The binder, an antibody Fv, covers a patch of strands and loops on a YdhG-like domain-containing protein from Cryobacterium. This surface mixes aromatic rings and prolines with charged side chains and exposed backbone.

Target sequence: MTTPTPPPTTMAAYVAKPTGALAAVVTALRAKLDIGLPETSTELWHGHPVWMDDGVPVAGFKAYPTFVTVLFWRGQAIVDGSGKLNASGSAEMAEFKLRSIDDLDEALFDGWIQQVRELEAA

Starting design: VH: QVQLVQSGAEVKKPGASVKVSCKASGYTFTYYDMNWVRQAPRQGLEWMGMIEPDGGYTRYAQKFKDRVTMTRDTSTSTVYMELSSLRSEDTAVYYCARLLSLFSGGDNSDYWGQGTLVTVSS VL: DIVMTQTPLSLSVTPGQPASISCRSSESLPVIFGRPILYWYLHKPGQPPQLLIYLGSIRYSGVPDRFSGSGSGTDFTLKISRVEAEDVGVYYCMQDRNGLYTFGGGTKVEIK

Predicted structure:
């Protein structure tokens, strides 16, 4: 008999739910986004983590059973030479998928975050 | 090609329950929330609730929360909406819909099932 | 809980003339990209609802440019610059506050 798992209501509870390879991914993503977007606050919107700058979503992620998707709301304005950042969602959004911590190129990701931070400051 | 195909029309007596199905195809079922919307004769559209197929998490409109149950079967890519304790005012066309989302990735699209007429009469 | 109030309830329009539909929310709507999280739908009898506008002003794919949306805060407007026979139906605004959706009461558009 399968009992539904209660949905997380806090960032901490959300990040604690993934297991295995994905646990390291969500932990790293939270740390990187918290550091890279210091002007933001975090909330759960539509059931997943979102970094909000004065009510404006900037970045977020959603964990699925086998991967995590990072979303940048102005991600199509990011200059990305790697080809890993793909258009997704609304016309301005882009996404990046991770299946393990090995998919996280830290310098590349930090660069994406810095570009988004600069877009929000302009 | 995305399709949402719903089960056929139902005729029910007051006090009974109805379970309407919505089979999704043409996309990755677990990536997108599924919503249920109805329209009674001479009435407007009403959002009833949603299910996140990945974890089975649900949110219901307050009006329906005590009578509606939404479930899914990921092996058949099908969502279900069950409405209990039917009244004559529950006579309506019931739609499943994958609504355009501003807080998640994926394609930037809005898809609706064909609708299921449920008639509640004595 | 946000209430969405539409006016008028119905509208008879001479073909080729403009139409304007108003939607008012009981509270200011959340904003993304400088735009309200507000949708406009057209519901024709016998068909599912069709999305016309999202984010208050962005036309959904395939929607003719005679449809435009505007507004902020609590007051929103859908305009049809030249009404055609295919535009007949009931128009609804819809809001999304953190996954809880509410439709307006609808505005019926007819050709006279």
């Amino acid at each position: 008999m399968t009992t539904p798992t209660p949905p997380p209501t806090t960032m901490a509870a959300y990040v604690a739910k993934p297991t295995g390879a994905l646990a390291a991914v969500v932990t790293a993503l939270r740390a990187k986004l918290d550091i890279g977007l210091p002007e933001t606050s975090t909330e759960l919107w539509h059931g997943h983590p979102v970094w909000m700058d004065d009510g404006v979503p900037v970045a977020g992620f959603k964990a699925y059973p086998t991967f995590v998707t990072v979303l940048f709301w102005r991600g199509q304005a990011i200059v990305d030479g790697s080809g890993k950042l793909n258009a997704s969602g609304s016309a301005e959004m882009a996404e990046f998928k991770l299946r393990s911590i090995d998919d996280l190129d830290e310098a590349l990701f930090d660069g994406w975050i810095q570009q988004v931070r600069e877009l929000e400051a302009a | 090609q995305v399709q949402l195909v719903q089960s056929g029309a139902e005729v029910k007596k007051p006090g009974a329950s109805v379970k309407v199905s919505c089979k999704a195809s043409g996309y990755t079922f677990t990536y997108y929330d599924m919503n249920w919307v109805r329209q009674a004769p001479r009435q407007g559209l009403e959002w009833m609730g949603m299910i996140e197929p990945d974890g089975g998490y649900t949110r219901y409109a307050q009006k329906f929360k005590d009578r509606v149950t939404m479930t899914r079967d990921t092996s058949t890519s099908t969502v279900y909406m069950e409405l209990s304790s039917l009244r004559s005012e529950d006579t309506a066309v019931y739609y499943c819909a994958r609504l355009l989302s501003l807080f998640s990735g994926g394609d930037n699209s809005d898809y609706w099932g064909q609708g299921t007429l449920v008639t509640v009469s004595s | 809980d946000i209430v969405m109030t539409q006016t008028p309830l119905s509208l008879s329009v001479t073909p080729g003339q403009p139409a304007s539909i108003s939607c008012r929310s009981s509270e200011s709507l959340p904003v993304i990209f400088g735009r309200p999280i507000l949708y406009w739908y057209l519901h024709k009898p016998g068909q599912p609802p069709q999305l016309l506008i999202y984010l208050g002003s962005i036309r959904y794919s395939g929607v003719p440019d005679r449809f435009s949306g505007s507004g902020s805060g609590t007051d929103f407007t859908l305009k049809i610059s030249r009404v055609e026979a295919e535009d007949v139906g009931v128009y609804y605004c819809m809001q999304d506050r953190n996954g809880l959706y509410t439709f307006g009461g609808g505005t019926k558009v007819e050709i006279k």

Every gain, loss or tie described here, like every structure, is computed rather than measured. Numbering runs sequentially along each chain. Binder residues are marked heavy-chain or light-chain, and unmarked ones belong to the target. Each mutant is built on the incumbent, the best design so far.

What happens on changing light-chain glycine 99 to arginine? The glycine, in CDR-L3, hydrogen-bonds through its backbone to the target's His46.

Result: Predicted affinity is about the same, and the starting design remains the incumbent. The arginine rests against His46, apparently trading the hydrogen bond for contact of similar worth.

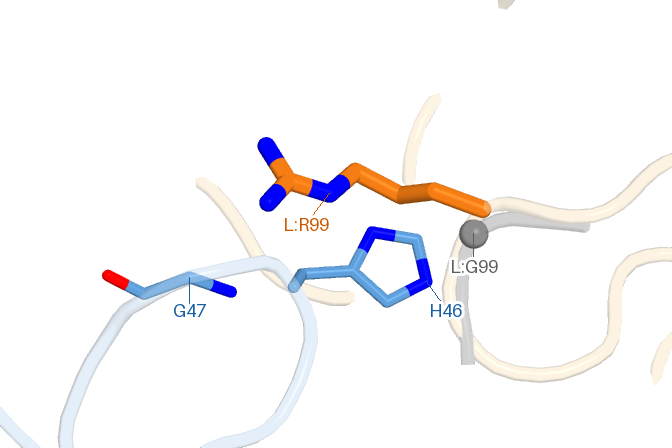
Light-chain glycine 99 to arginine beside His46 and Gly47, with the old residue gray, the new one orange and the target's residues blue. The close-ups each come from a single predicted structure, whose polar contacts are dashed; the discussion ignores those that don't recur across predictions.

Heavy-chain Glu52, in CDR-H2, lies against Lys62 and forms a salt bridge with it. What follows from changing glutamate 52 to tyrosine?

Result: The edit is predicted to impair binding and is dropped. Tyrosine still touches Lys62, but a neutral ring probably cannot make up for the lost charge pairing.

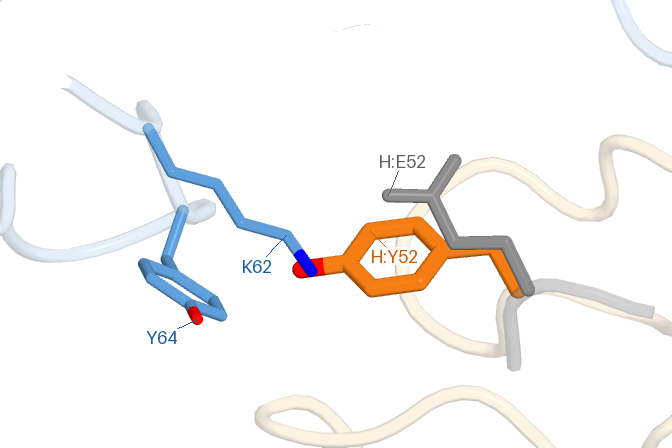
Heavy-chain glutamate 52 to tyrosine, with Lys62 and Tyr64.

How does heavy-chain serine 104 to tyrosine fare? This CDR-H3 serine only grazes His48, Leu71, Gly89 and Met93.

Result: The predicted effect is neutral, so the incumbent stays. The tyrosine reaches Lys62, and contacts appear elsewhere with Pro8 and Trp45. However, heavy-chain Glu52 loses its salt bridge and heavy-chain Phe103 lets go of His48 and Pro57, so gains and losses seem to cancel.

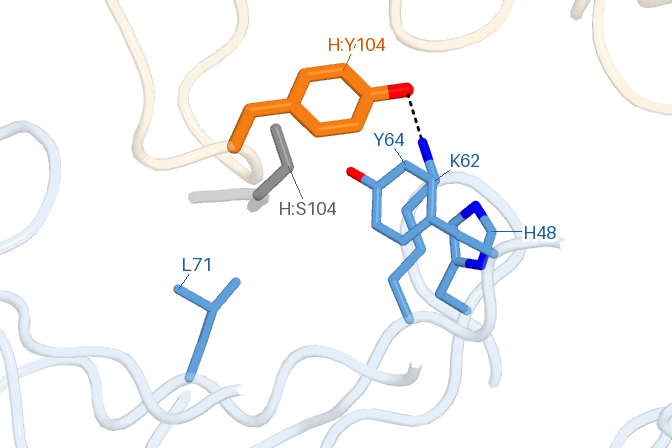
Heavy-chain serine 104 to tyrosine among His48, Lys62, Tyr64 and Leu71.

What if heavy-chain asparagine 108 to aspartate is paired with light-chain glycine 99 to leucine? The asparagine sits against Gly89 and Ser90, and the glycine bonds to His46.

Result: Predicted affinity is far lower, and neither edit is kept. The aspartate touches Gly89 and hydrogen-bonds to the Ser90 backbone, while the leucine meets His46 without a hydrogen bond. The binder shifts, rearranging the contacts of heavy-chain Phe103. That disturbance may explain the loss, and either edit could cause it.

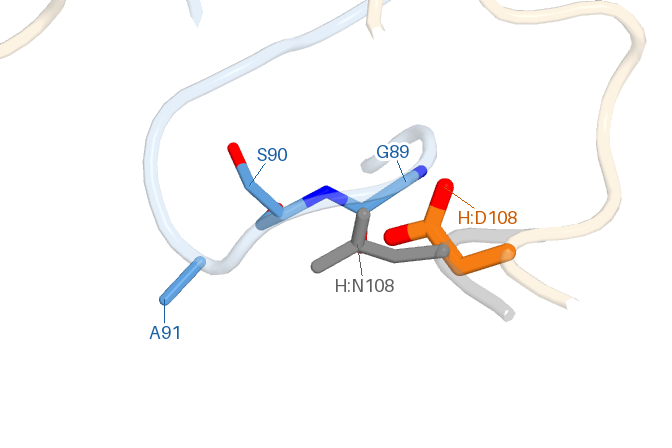
Heavy-chain asparagine 108 to aspartate beside Gly89, Ser90 and Ala91.

Heavy-chain Thr30 brushes Tyr64, and heavy-chain Ser101 has no lasting target contact. What comes of changing threonine 30 to isoleucine and serine 101 to asparagine?

Result: The pair is predicted to improve binding, and this mutant becomes the incumbent. The isoleucine still only brushes Tyr64, while the asparagine reaches His46, and light-chain Phe33 loses Met93. The longer reach to His46 is a plausible benefit, although neither edit is tested alone.

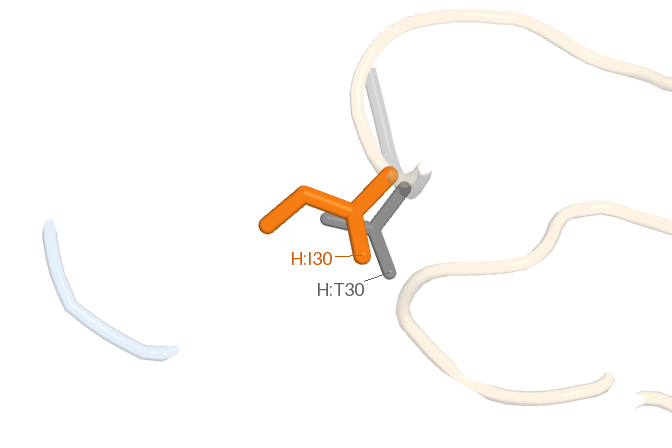
Heavy-chain threonine 30 to isoleucine, with no target residue near enough to be drawn.

What is the effect of heavy-chain leucine 102 to phenylalanine? The backbone of this CDR-H3 leucine hydrogen-bonds to Trp73.

Result: Predicted affinity is higher, and the edit joins the incumbent. The backbone bond survives and the ring settles against Ser90. Heavy-chain Asn108 gains a hydrogen bond to the Gly89 backbone, and light-chain Phe33 regains Met93, suggesting a snugger fit along this target loop.

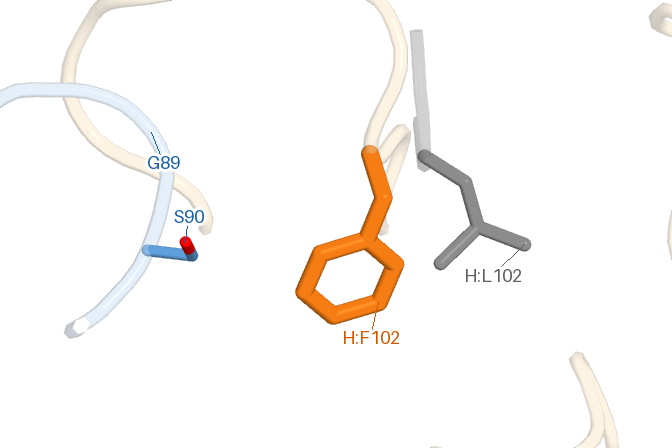
Heavy-chain leucine 102 to phenylalanine, with Gly89 and Ser90.

Light-chain Pro30, in CDR-L1, leans on Trp45. What does changing proline 30 to valine do?

Result: The predicted effect is negative, and the incumbent stands. Valine leaves Trp45 and only skims Gly55. Heavy-chain Asn101 also loses His46, and heavy-chain Asp54 loses Pro65. In this setting, those losses appear to outweigh a new hydrogen bond from heavy-chain Glu52 to His48.

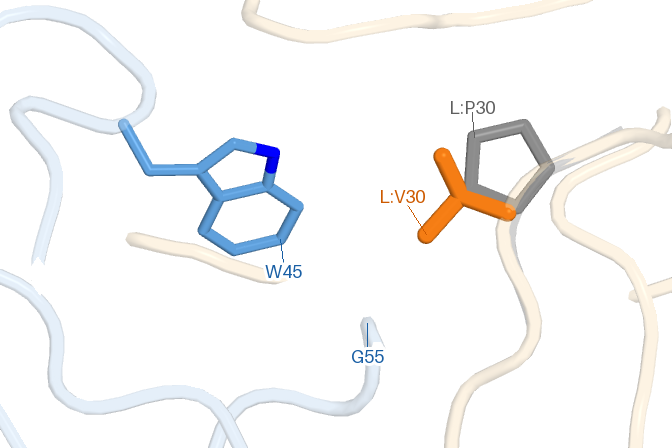
Light-chain proline 30 to valine, with Trp45 and Gly55.

How does a mutant with heavy-chain phenylalanine 103 to isoleucine and serine 104 to methionine compare? The phenylalanine nestles among Trp45, His46, Pro57 and Trp73, with a backbone bond to His48. The serine makes only glancing contacts.

Result: Predicted affinity is lower, so both edits are discarded. Isoleucine keeps only Trp45 and His46, and methionine meets Lys62. Since a bulky replacement for the serine was tolerated earlier, losing the broad aromatic ring is the likelier cause, though it is not isolated.

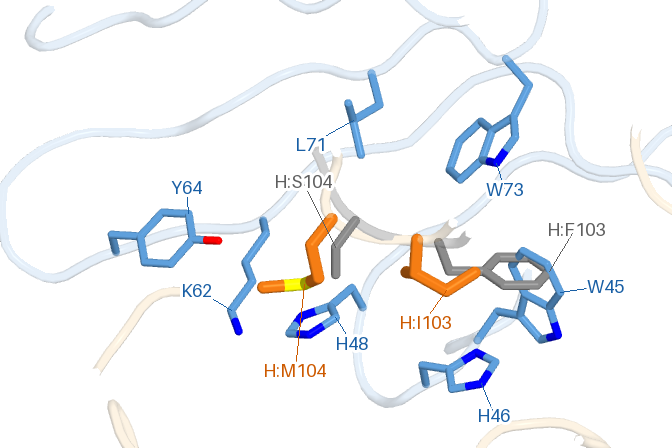
Heavy-chain phenylalanine 103 to isoleucine and serine 104 to methionine, with Trp45, His46, His48, Lys62 and Trp73.

Heavy-chain Asp54 touches Pro65. What happens on changing aspartate 54 to tyrosine?

Result: Predicted binding is essentially unchanged, and the edit is not adopted. The ring covers both Tyr64 and Pro65, and other contacts form nearby. Lost hydrogen bonds, from heavy-chain Asn101 to His46 and heavy-chain Gly106 to Ser88, may offset these gains.

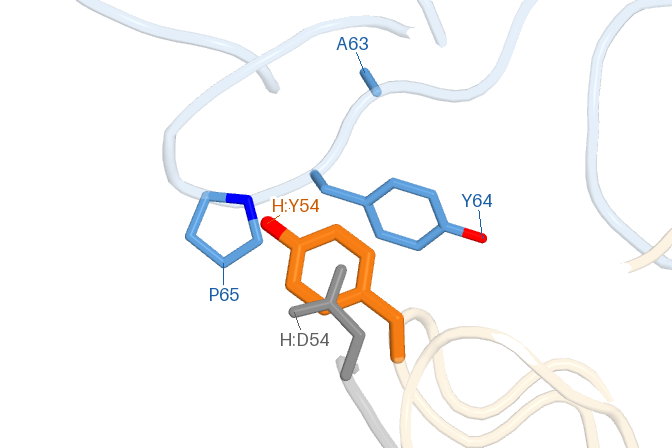
Heavy-chain aspartate 54 to tyrosine beside Ala63, Tyr64 and Pro65.

What about combining heavy-chain glutamate 52 to methionine, heavy-chain glycine 106 to glutamine and light-chain phenylalanine 33 to histidine? In this incumbent the glutamate only grazes His46, Gly47 and Lys62. The glycine backbone bonds to Ser88 and Gly89, and the phenylalanine contacts Trp73, Ser90, Glu92 and Met93.

Result: The combination is predicted to impair binding and is set aside. Methionine stays at the margin, and glutamine bonds to Glu95 instead of Ser88 and Gly89. Histidine bonds to Glu92 and the Trp73 backbone but gives up Ser90 and Met93. The new polar contacts may not repay a looser fit against that loop.

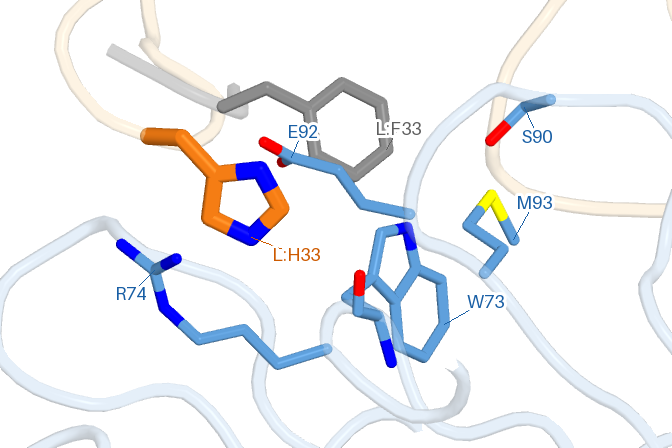
Light-chain phenylalanine 33 to histidine among Trp73, Arg74, Ser90, Glu92 and Met93.

What follows from heavy-chain tyrosine 57 to phenylalanine, with light-chain isoleucine 32 to leucine and asparagine 98 to leucine? The tyrosine lies along Pro6, Pro7 and Pro8 and hydrogen-bonds to Lys17. The isoleucine touches Pro57 and Trp73, while the asparagine touches Trp45 and bonds to the backbone of Leu44 and His46.

Result: The predicted effect is strongly negative, and nothing carries forward. Heavy-chain Phe57, lacking the hydroxyl, loses Lys17, while light-chain Leu32 keeps the same partners. Light-chain Leu98 meets Glu43 and Trp45, but its side chain cannot bond to backbone. Removing these polar groups probably accounts for much of the loss.

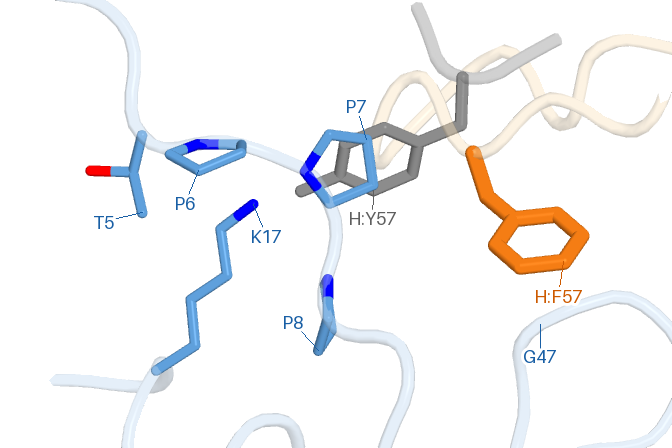
Heavy-chain tyrosine 57 to phenylalanine, with Pro6, Pro7, Pro8, Lys17 and Gly47.

How do the light-chain edits valine 31 to isoleucine, isoleucine 32 to phenylalanine and asparagine 98 to leucine fare together? The valine skims Gly55 and Pro57, the isoleucine touches Pro57 and Trp73, and the asparagine holds the stretch from Leu44 to His46.

Result: This mutant has far lower predicted affinity and is rejected. The first two positions keep similar contacts, but the bonds to Leu44 and His46 vanish and the binder moves. The leucine shared with the previous mutant is the natural suspect, though it never appears alone.

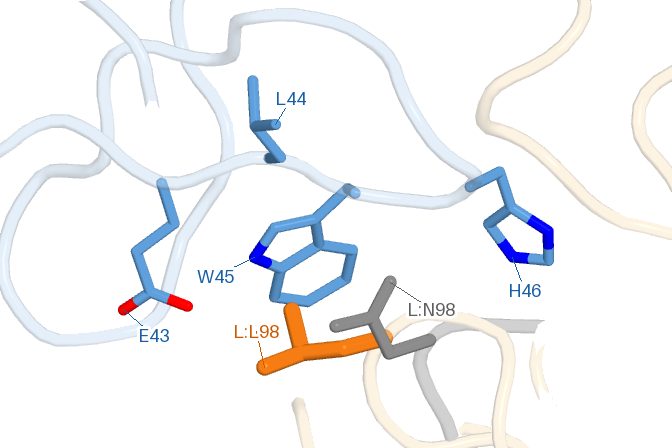
Light-chain asparagine 98 to leucine beside Glu43, Leu44, Trp45 and His46.

What comes of heavy-chain aspartate 54 to glycine, heavy-chain arginine 59 to asparagine and light-chain isoleucine 32 to aspartate? The old aspartate touches Pro65, the arginine His46, and the isoleucine Pro57 and Trp73.

Result: These edits are predicted to impair binding severely, and the incumbent stays. Both heavy-chain positions lose their hold on the target, and the binder shifts. The new aspartate replaces hydrophobic contact with a negative charge near Glu92, which likely repels it.

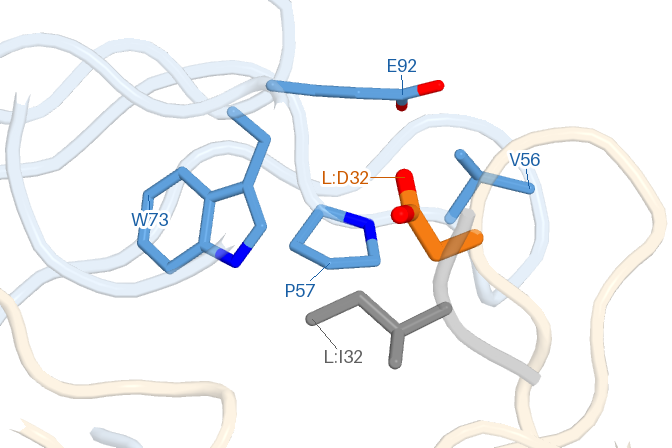
Light-chain isoleucine 32 to aspartate, with Val56, Pro57, Trp73 and Glu92.

What if heavy-chain tyrosine 57 to serine accompanies light-chain aspartate 96 to threonine and glycine 99 to aspartate? The tyrosine contacts Pro6 through Pro8 and Lys17, and both light-chain residues hydrogen-bond to His46.

Result: Predicted affinity is lower, so the mutant is dropped. Serine only brushes Pro7, threonine loses His46, and the binder repositions. The new aspartate does bond to His46, but this seemingly falls short, especially as heavy-chain Asn101 also leaves that histidine.

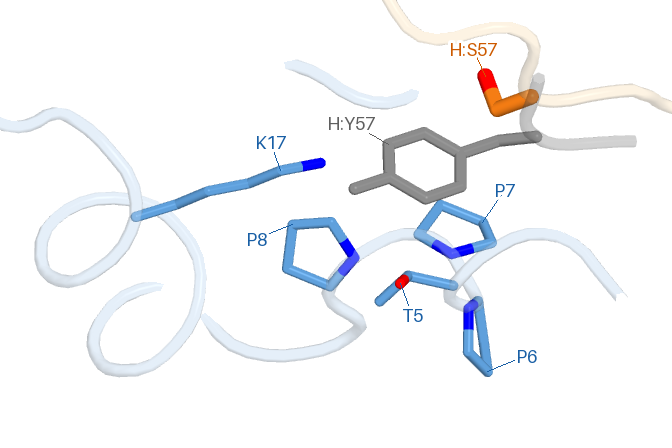
Heavy-chain tyrosine 57 to serine, with Thr5, Pro6, Pro7, Pro8 and Lys17.

How does heavy-chain aspartate 54 to threonine fare alongside light-chain proline 30 to valine and isoleucine 58 to lysine? The aspartate touches Pro65 and the proline Trp45, while the isoleucine has no stable target contact.

Result: The predicted effect is positive, and all three edits enter the incumbent. Threonine rests on Tyr64, valine this time keeps Trp45, and lysine stays off the target. Heavy-chain Ile30 gains contact with Tyr64 and a backbone bond to Lys62, and heavy-chain Asp33 bonds to His46. Better seating of the heavy chain may explain the gain. Valine was unfavorable alone, so context appears to matter, but the contacts do not reveal which edit is responsible.

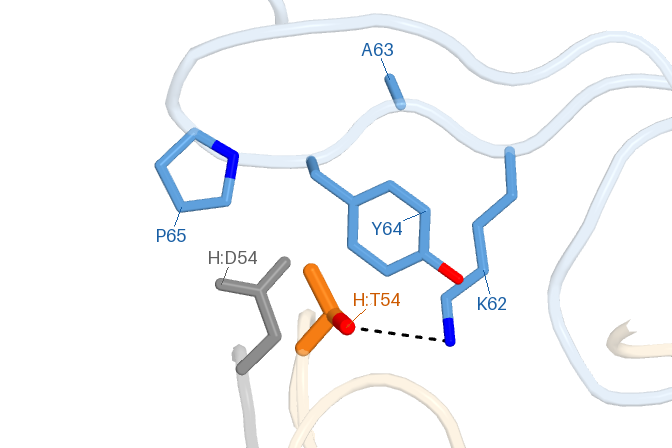
Heavy-chain aspartate 54 to threonine beside Lys62, Ala63, Tyr64 and Pro65.

This mutant is the best overall, with predicted affinity far higher than at the start and a confidently modelled interface. It carries heavy-chain Ile30, Thr54, Asn101 and Phe102, together with light-chain Val30 and Lys58.

Final design: VH: QVQLVQSGAEVKKPGASVKVSCKASGYTFIYYDMNWVRQAPRQGLEWMGMIEPTGGYTRYAQKFKDRVTMTRDTSTSTVYMELSSLRSEDTAVYYCARLLNFFSGGDNSDYWGQGTLVTVSS VL: DIVMTQTPLSLSVTPGQPASISCRSSESLVVIFGRPILYWYLHKPGQPPQLLIYLGSKRYSGVPDRFSGSGSGTDFTLKISRVEAEDVGVYYCMQDRNGLYTFGGGTKVEIK

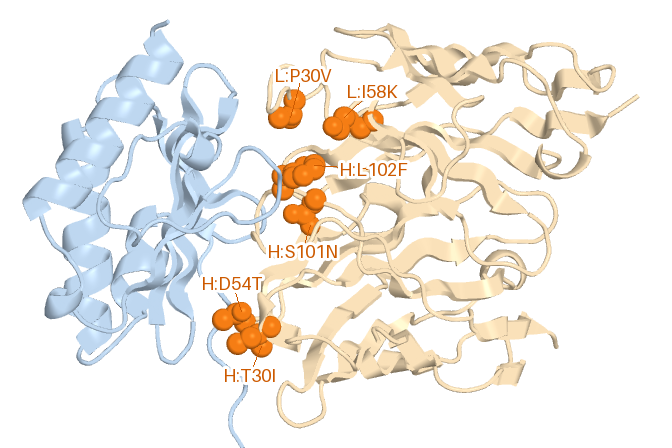
The whole final complex, with the target pale blue, the binder pale orange and side chains that differ from the start as orange spheres.

Against this target, the predictions favor a hydrophobic center with well-placed polar groups around it. Aromatic heavy-chain Phe103 spans Trp45, His46, Pro57 and Trp73, supported by nonpolar light-chain Ile32. The rings of heavy-chain Phe102 and light-chain Phe33 cover Ser90 and Met93, while small heavy-chain Gly106 bonds backbone to backbone with Gly89. Around His46, the favored side chains are polar: heavy-chain Asp33 and Asn101, and light-chain Asp96 and Asn98. Heavy-chain Glu52 supplies an acid for Lys62, and heavy-chain Ile30, Tyr31 and Thr54 gather around Tyr64.

The predictions argue against an acid at light-chain position 32, leucine at light-chain position 98, and replacing heavy-chain Glu52, Tyr57 or Phe103, although most of that evidence comes from combined edits. Extra bulk alone at heavy-chain positions 54 and 104 or light-chain position 99 brings no predicted gain, apparently because the new contacts come at the expense of existing ones.